Engineer: A phenylalanine sits in the middle of this site, on a helix of the target, an HTH LysR-type domain-containing protein from Thermofilaceae. The binder is an 86-residue minibinder.

Target sequence: MVKISARTKLWLTANGKPLIGEGGYLLLKKIEEKGSLVKAAEELGVSYSFAWRYLQRVEKLLGKKVVESHRGGGERGGTSLTPEGRLLVQLYERARKLVERSIEEFVKGAPEL

Starting binder: MTREEAEDVLFDAFDQVPYIEDPDARRAVMRALKRFGIALIDGPPSESFEQARRDRRRLIREELRKADRYPADARELLERMLDALS

The predicted pose of the binder on its target:
């Protein structure tokens, strides 16, 4: 007997172009958790410059800032999400939950082969 | 291909890495991402850009030669990154 299931990949788009996928979502989540773009990039295994350029592309597509830097926040300076950055995280999580529920329904109704 | 187009290949790969289930394949893609990113994003803009590209292309080719054991999703990403450096 073979059980059939399904997997998906998810990314948000803006004006028909990719905005963030799972990598970008994890980057924003890590920034939120660490308060630092440097630490977030390090934990995800990419350079600071890579993470910054990724976010710059996101901001260009969106026409809004998604992260903001804070001075005087200690040795590394702080980085936090803007309201728009937090909204992107929330939208990604919401979309993922909807997809996960749909997959669960498919699997429950799928026969074994 | 333009620098922006090459950067988009890197960003797309970064978005897809979390879906790679094989840990060795995931690490190989992350190594290539890091090396490609250095060559394209972190490297100096002039003379050493071409040198960095050549060095990184060689390293990604080494990963691809070992990649006959990697799943197709990881191999595809490595190939796209190599093509972007061409």
């Amino acid at each position: 007997m073979v059980k059939i299931s399904a997997r998906t990949k998810l990314w948000l788009t803006a004006n028909g172009k990719p905005l963030i996928g799972e990598g970008g979502y994890l980057l924003l989540k890590k920034i939120e958790e660490k308060g630092s773009l440097v630490k977030a990039a390090e934990e995800l295994g990419v350079s600071y410059s890579f993470a910054w350029r990724y976010l710059q592309r996101v901001e260009k597509l969106l026409g809004k800032k998604v992260v903001e830097s804070h001075r005087g926040g200690g040795e590394r300076g702080g980085t936090s999400l803007t309201p728009e950055g937090r909204l992107l995280v929330q939208l990604y999580e919401r979309a993922r939950k909807l997809v996960e529920r749909s997959i669960e329904e498919f699997v429950k109704g799928a026969p074994e082969l | 291909m333009t620098r922006e187009e090459a950067e988009d290949v890197l960003f797309d790969a970064f978005d897809q890495v979390p879906y790679i289930e094989d840990p060795d394949a995931r690490r190989a893609v992350m190594r290539a991402l890091k090396r490609f990113g250095i060559a394209l994003i972190d490297g100096p803009p002039s003379e050493s850009f071409e040198q960095a590209r050549r060095d990184r292309r060689r390293l990604i080719r080494e990963e691809l030669r070992k990649a006959d054991r990697y799943p197709a999703d990881a191999r595809e990403l490595l190939e796209r990154m190599l093509d972007a450096l061409s």

How do they meet?

Analyst: Every structure and outcome here is a computer prediction of binding, not a measurement. That phenylalanine is target Phe50, surrounded by binder Leu10, Phe11, Phe14, Leu33 and Ile41. Further along the binder's first helix, Asp15 meets a glycine-rich stretch of the target, and Tyr19 reaches a target loop.

Engineer: Each mutant edits the binder and is compared with the baseline, the best design so far. What do I41V and D42H do?

Analyst: They are predicted to be harmless, and the baseline stays. In the second helix, valine gives up Ile41's packing against target Ser49 and Phe50, while histidine loses Asp42's hydrogen bonds to target Ser47 and Ser49. Those contacts seem dispensable.

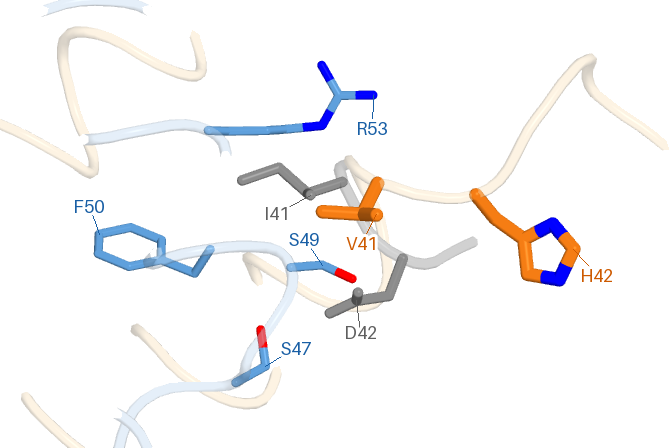
I41V and D42H near target Ser47, Ser49 and Phe50, with old side chains gray, new ones orange and target residues blue. The close-ups each come from a single predicted structure, whose polar contacts are dashed; the text goes by what most predictions agree on, which may be fewer bonds.

Engineer: And D15N with P18R?

Analyst: Computed binding drops sharply, leaving no reliable pose. Asp15 normally hydrogen-bonds to target Tyr54 and the backbone of Gly21, Gly23 and Gly24, while Pro18 rests on target Glu22 and Leu26. Neutral asparagine may suit those backbone groups less well, or arginine may be too bulky.

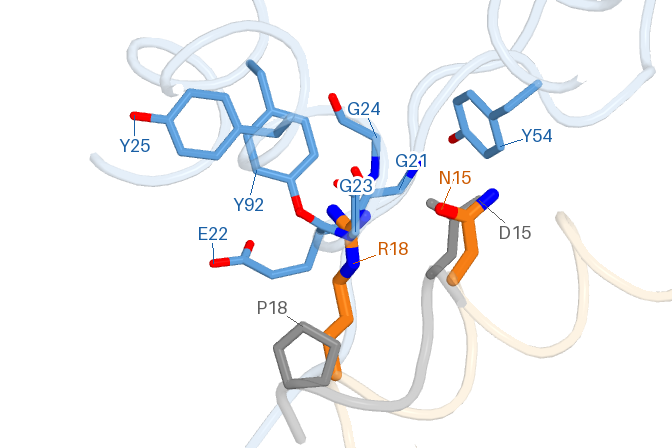
D15N and P18R overlaid on the baseline pose, near target Gly21, Glu22, Gly23 and Gly24.

Engineer: What about L10P with F14N?

Analyst: The modelled interface deteriorates badly, and the binder's position becomes uncertain. Phe14 ordinarily lies among target Gly23, Leu27, Leu44, Val46, Phe50 and Tyr54, a greasy pocket unlikely to favor asparagine. Proline could also distort the helix where Leu10 meets target Phe50.

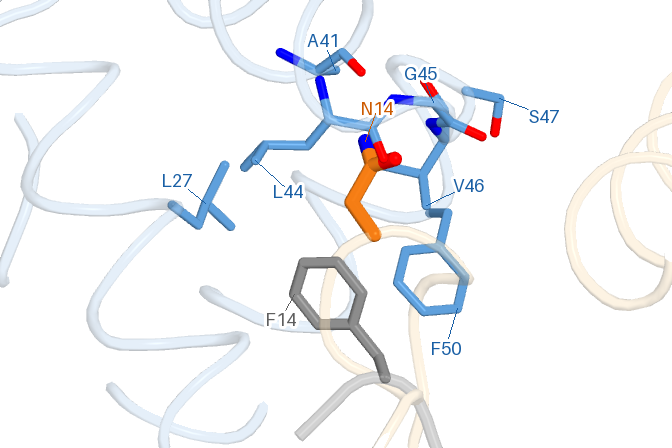
F14N overlaid on the baseline pose, near target Leu27, Leu44, Val46 and Phe50.

Engineer: How do F11V and Y19F fare?

Analyst: The pair is predicted to be very harmful, with no dependable placement. Valine is much smaller than Phe11, which covers target Phe50, Arg53, Tyr54 and Arg57. Phenylalanine lacks the hydroxyl of Tyr19, a residue that hydrogen-bonds to target Tyr92 and the Leu10 backbone. Either loss could matter.

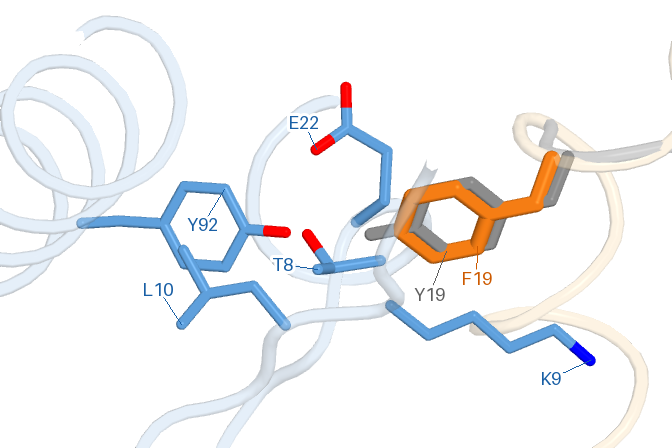
Y19F beside target Lys9, Leu10, Glu22 and Tyr92.

Engineer: What happens with E4D and D15G?

Analyst: Computed binding goes far down. Glu4 only grazes target Lys60, so shortening it probably costs little. Glycine, however, loses all of Asp15's hydrogen bonds and merely brushes target Gly23, making it the likelier cause.

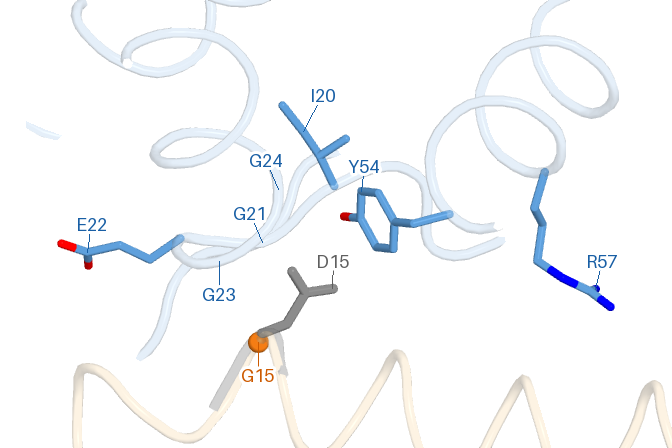
D15G beside target Gly21, Gly23, Gly24 and Tyr54.

Engineer: And F14Q with D15W?

Analyst: The modelled interface deteriorates severely, and no convincing pose emerges. Glutamine offers a polar group to the hydrophobic pocket, while tryptophan replaces a compact hydrogen-bond acceptor with a large ring. Both are plausible culprits.

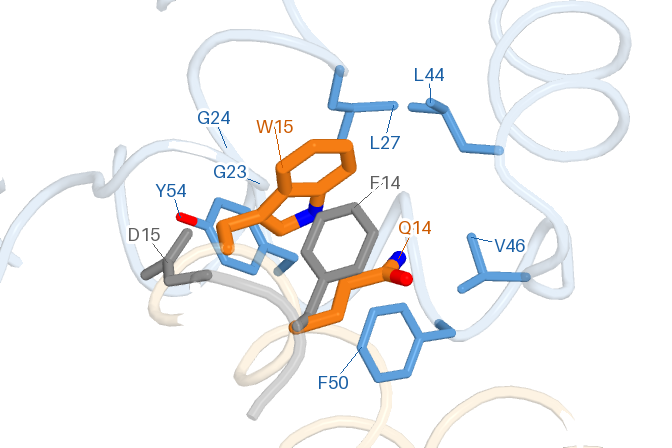
F14Q and D15W overlaid on the baseline pose, near target Gly23, Gly24, Phe50 and Tyr54.

Engineer: What comes of F14Y and M30Y?

Analyst: Computed binding holds about level, so the baseline stands. Tyr14 loses target Leu27 and Leu44 but keeps the other pocket contacts and hydrogen-bonds to the Gly23 backbone, perhaps in compensation. Tyr30 only skims target Gly45, where methionine packs.

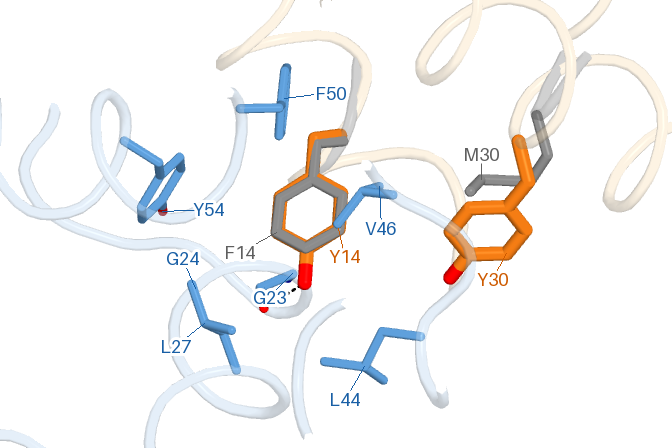
F14Y and M30Y near target Gly23, Leu44, Val46 and Phe50.

Engineer: How about F11V with F14W?

Analyst: Together they are predicted to be harmful. Trp14 retains most pocket contacts and bonds to the target Gly23 backbone, but Val11 no longer reaches target Phe50 or Arg53. Binder Ile41 also loses Phe50, so poorer coverage of that ring may explain the decline.

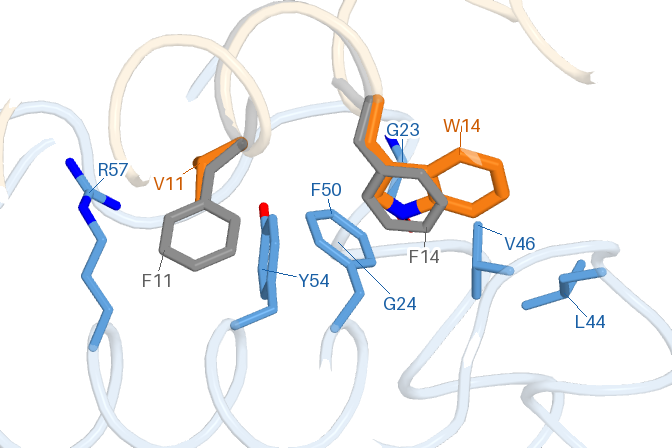
F11V and F14W near target Gly23, Phe50, Tyr54 and Arg57.

Engineer: And F11L with P18I?

Analyst: The modelled interface deteriorates. Leu11 keeps Phe11's partners, though it may fit them less well than a flat ring. Ile18 loses target Leu26, and binder Tyr19 loses its bond to target Tyr92. Neither edit can be singled out.

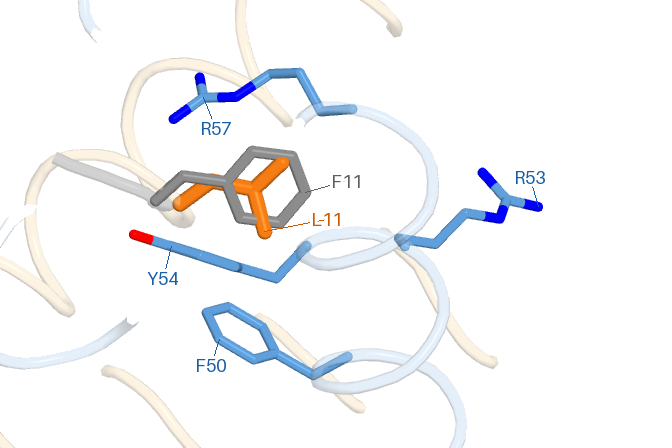
F11L against target Phe50, Arg53, Tyr54 and Arg57.

Engineer: What do F11R and F14W give?

Analyst: Computed binding goes down. Trp14 makes the same contacts as in the earlier mutant, while Arg11 loses target Phe50 and Arg53 and brings a positive charge near Arg57. Repulsion may contribute, but both Trp14 mutants also replace Phe11, so tryptophan's own effect is unknown.

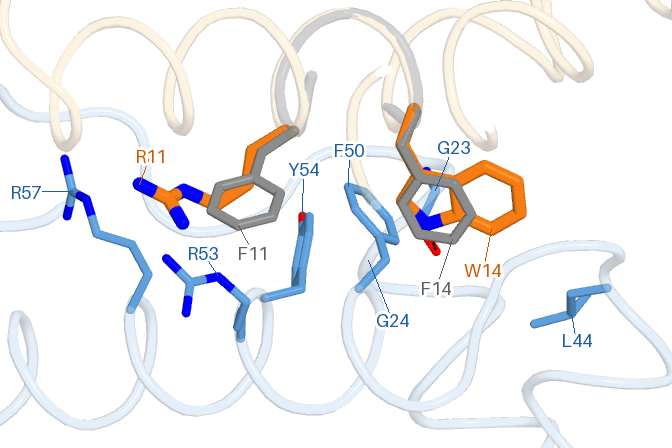
F11R and F14W near target Phe50, Arg53, Tyr54 and Arg57.

Engineer: What about L10I and F14I?

Analyst: This mutant is predicted to be strongly harmful. Ile10 still meets target Phe50, but Ile14 keeps only target Val46 and Tyr54 of the pocket. Hydrophobicity alone seems insufficient there, perhaps because a short, branched side chain cannot span the space.

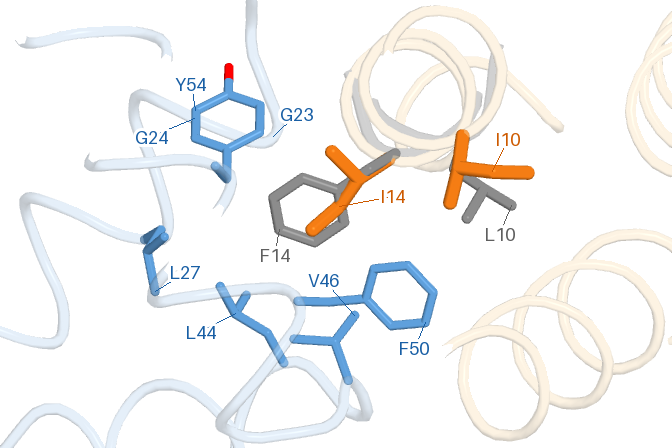
L10I and F14I near target Leu27, Val46, Phe50 and Tyr54.

Engineer: And I38D with I41F?

Analyst: The modelled interface improves, and this becomes the baseline. Phe41 keeps isoleucine's contacts with target Ser49 and Phe50 and adds Arg53, whose side chain can lie well against an aromatic ring. Asp38 brushes target Ser47, where isoleucine makes no lasting contact. The broader packing is a plausible reason, although the edits are not separated.

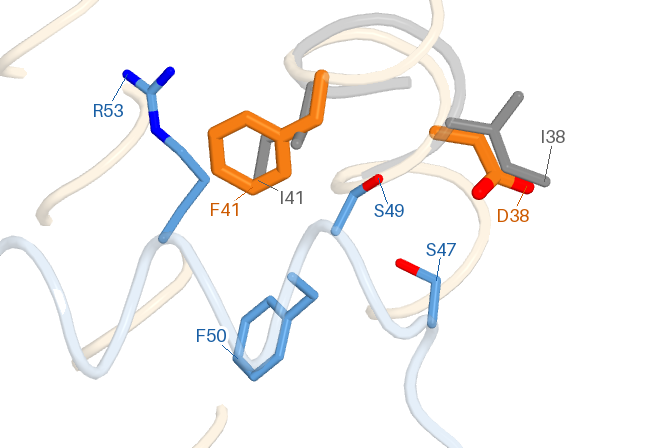
I38D and I41F beside target Ser47, Ser49, Phe50 and Arg53.

Engineer: How do F36L and R80Q fare on that baseline?

Analyst: Computed binding goes up, and both edits carry forward. Neither position, in the second and fourth helices, steadily touches the target before or after. Binder Asp8 gains a salt bridge to target Arg57, but any link to these edits would be indirect, and the contacts leave the cause unclear.

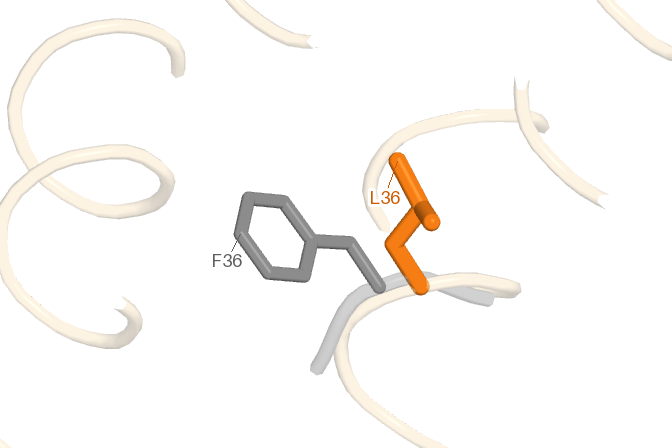
F36L, with no target residue close enough to be drawn.

Engineer: What do Y19L and Y70M do?

Analyst: The modelled interface deteriorates. Leu19 still packs against target Lys9 and Glu22 but lacks tyrosine's hydrogen bond to the Leu10 backbone. Position 70, in a binder loop, stays clear of the target, and binder Asp8 loses its new salt bridge.

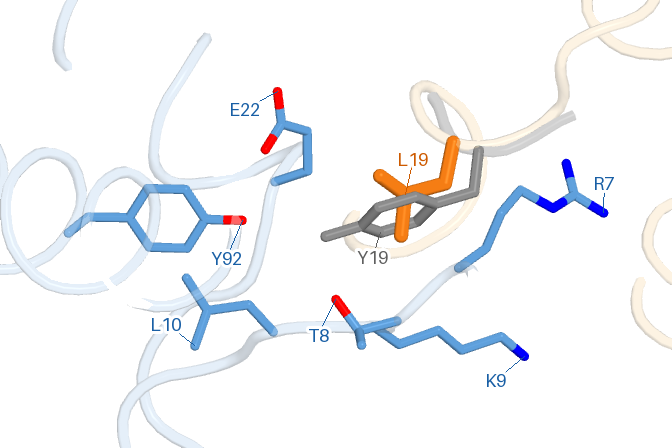
Y19L near target Lys9, Leu10 and Glu22.

Engineer: And Y19L with K66R?

Analyst: That combination is predicted to be harmful. Leu19 again keeps the packing and loses the hydrogen bond. Neither lysine nor arginine at position 66, in the third helix, holds a target contact.

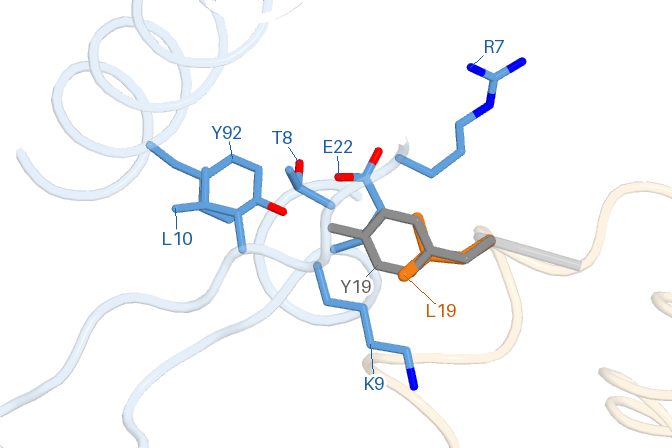
Y19L beside target Arg7, Lys9, Leu10 and Glu22.

Engineer: What about Y19L with A32L?

Analyst: Computed binding is essentially unchanged, and the baseline stays. Leu19 lacks the same bond, and position 32 makes no steady contact either way. Binder Glu4 gains a salt bridge to target Lys60 and binder Leu10 regains Phe50, possibly offsetting the loss.

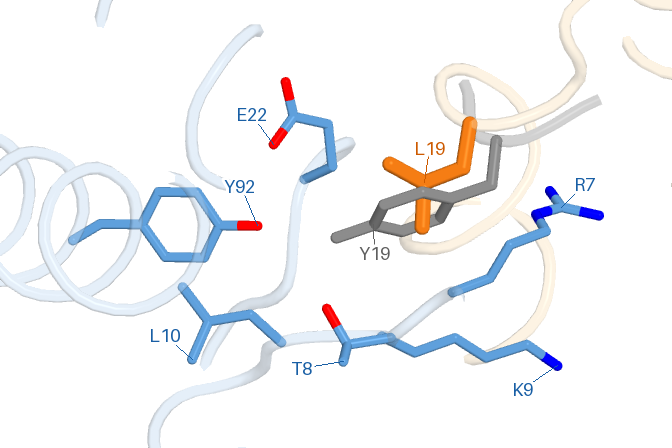
Y19L with target Lys9, Leu10, Glu22 and Tyr92.

Engineer: And Y19L with A28G?

Analyst: This pair is predicted to be harmless, leaving the baseline in place. Position 28 stays off the target, while Leu19 loses the bond to target Leu10 but bonds through its backbone to target Arg7. With leucine appearing in both unchanged and poorer mutants, tyrosine's bond seems useful at most, rather than essential.

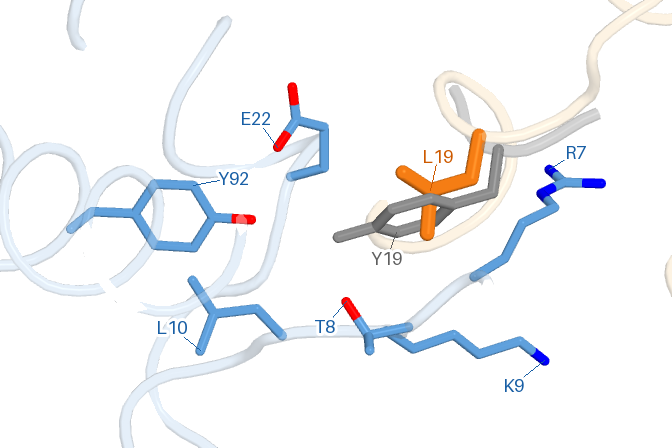
Y19L near target Arg7, Thr8, Lys9 and Leu10.

Engineer: Which design is best overall?

Analyst: The one carrying F36L, I38D, I41F and R80Q. Its predicted binding is far better than the start's, with a confidently modelled interface.

Final binder: MTREEAEDVLFDAFDQVPYIEDPDARRAVMRALKRLGDALFDGPPSESFEQARRDRRRLIREELRKADRYPADARELLEQMLDALS

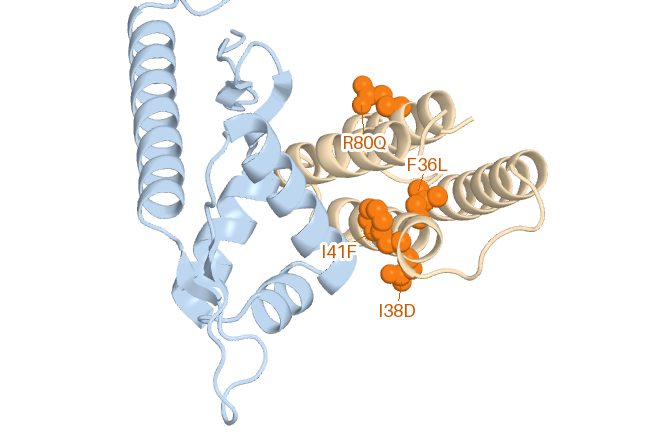
The final complex, with the target pale blue, the binder pale orange and side chains that differ from the start as orange spheres.

Engineer: So what does this target want from a binder?

Analyst: The predictions favor aromatic rings around target Phe50: phenylalanine at binder position 11, phenylalanine or tyrosine at 14, and probably phenylalanine at 41, reaching target Arg53. They favor aspartate at 15 for the target's glycine backbone, with Pro18 and, less strictly, Tyr19 retained. Binder Glu7, Asp8 and Asp12 complement target Arg53 and Arg57. Since the edits come in pairs, individual preferences are inferences, but the predictions argue against small or positive side chains at 11, short or non-aromatic ones at 14, and replacing Asp15.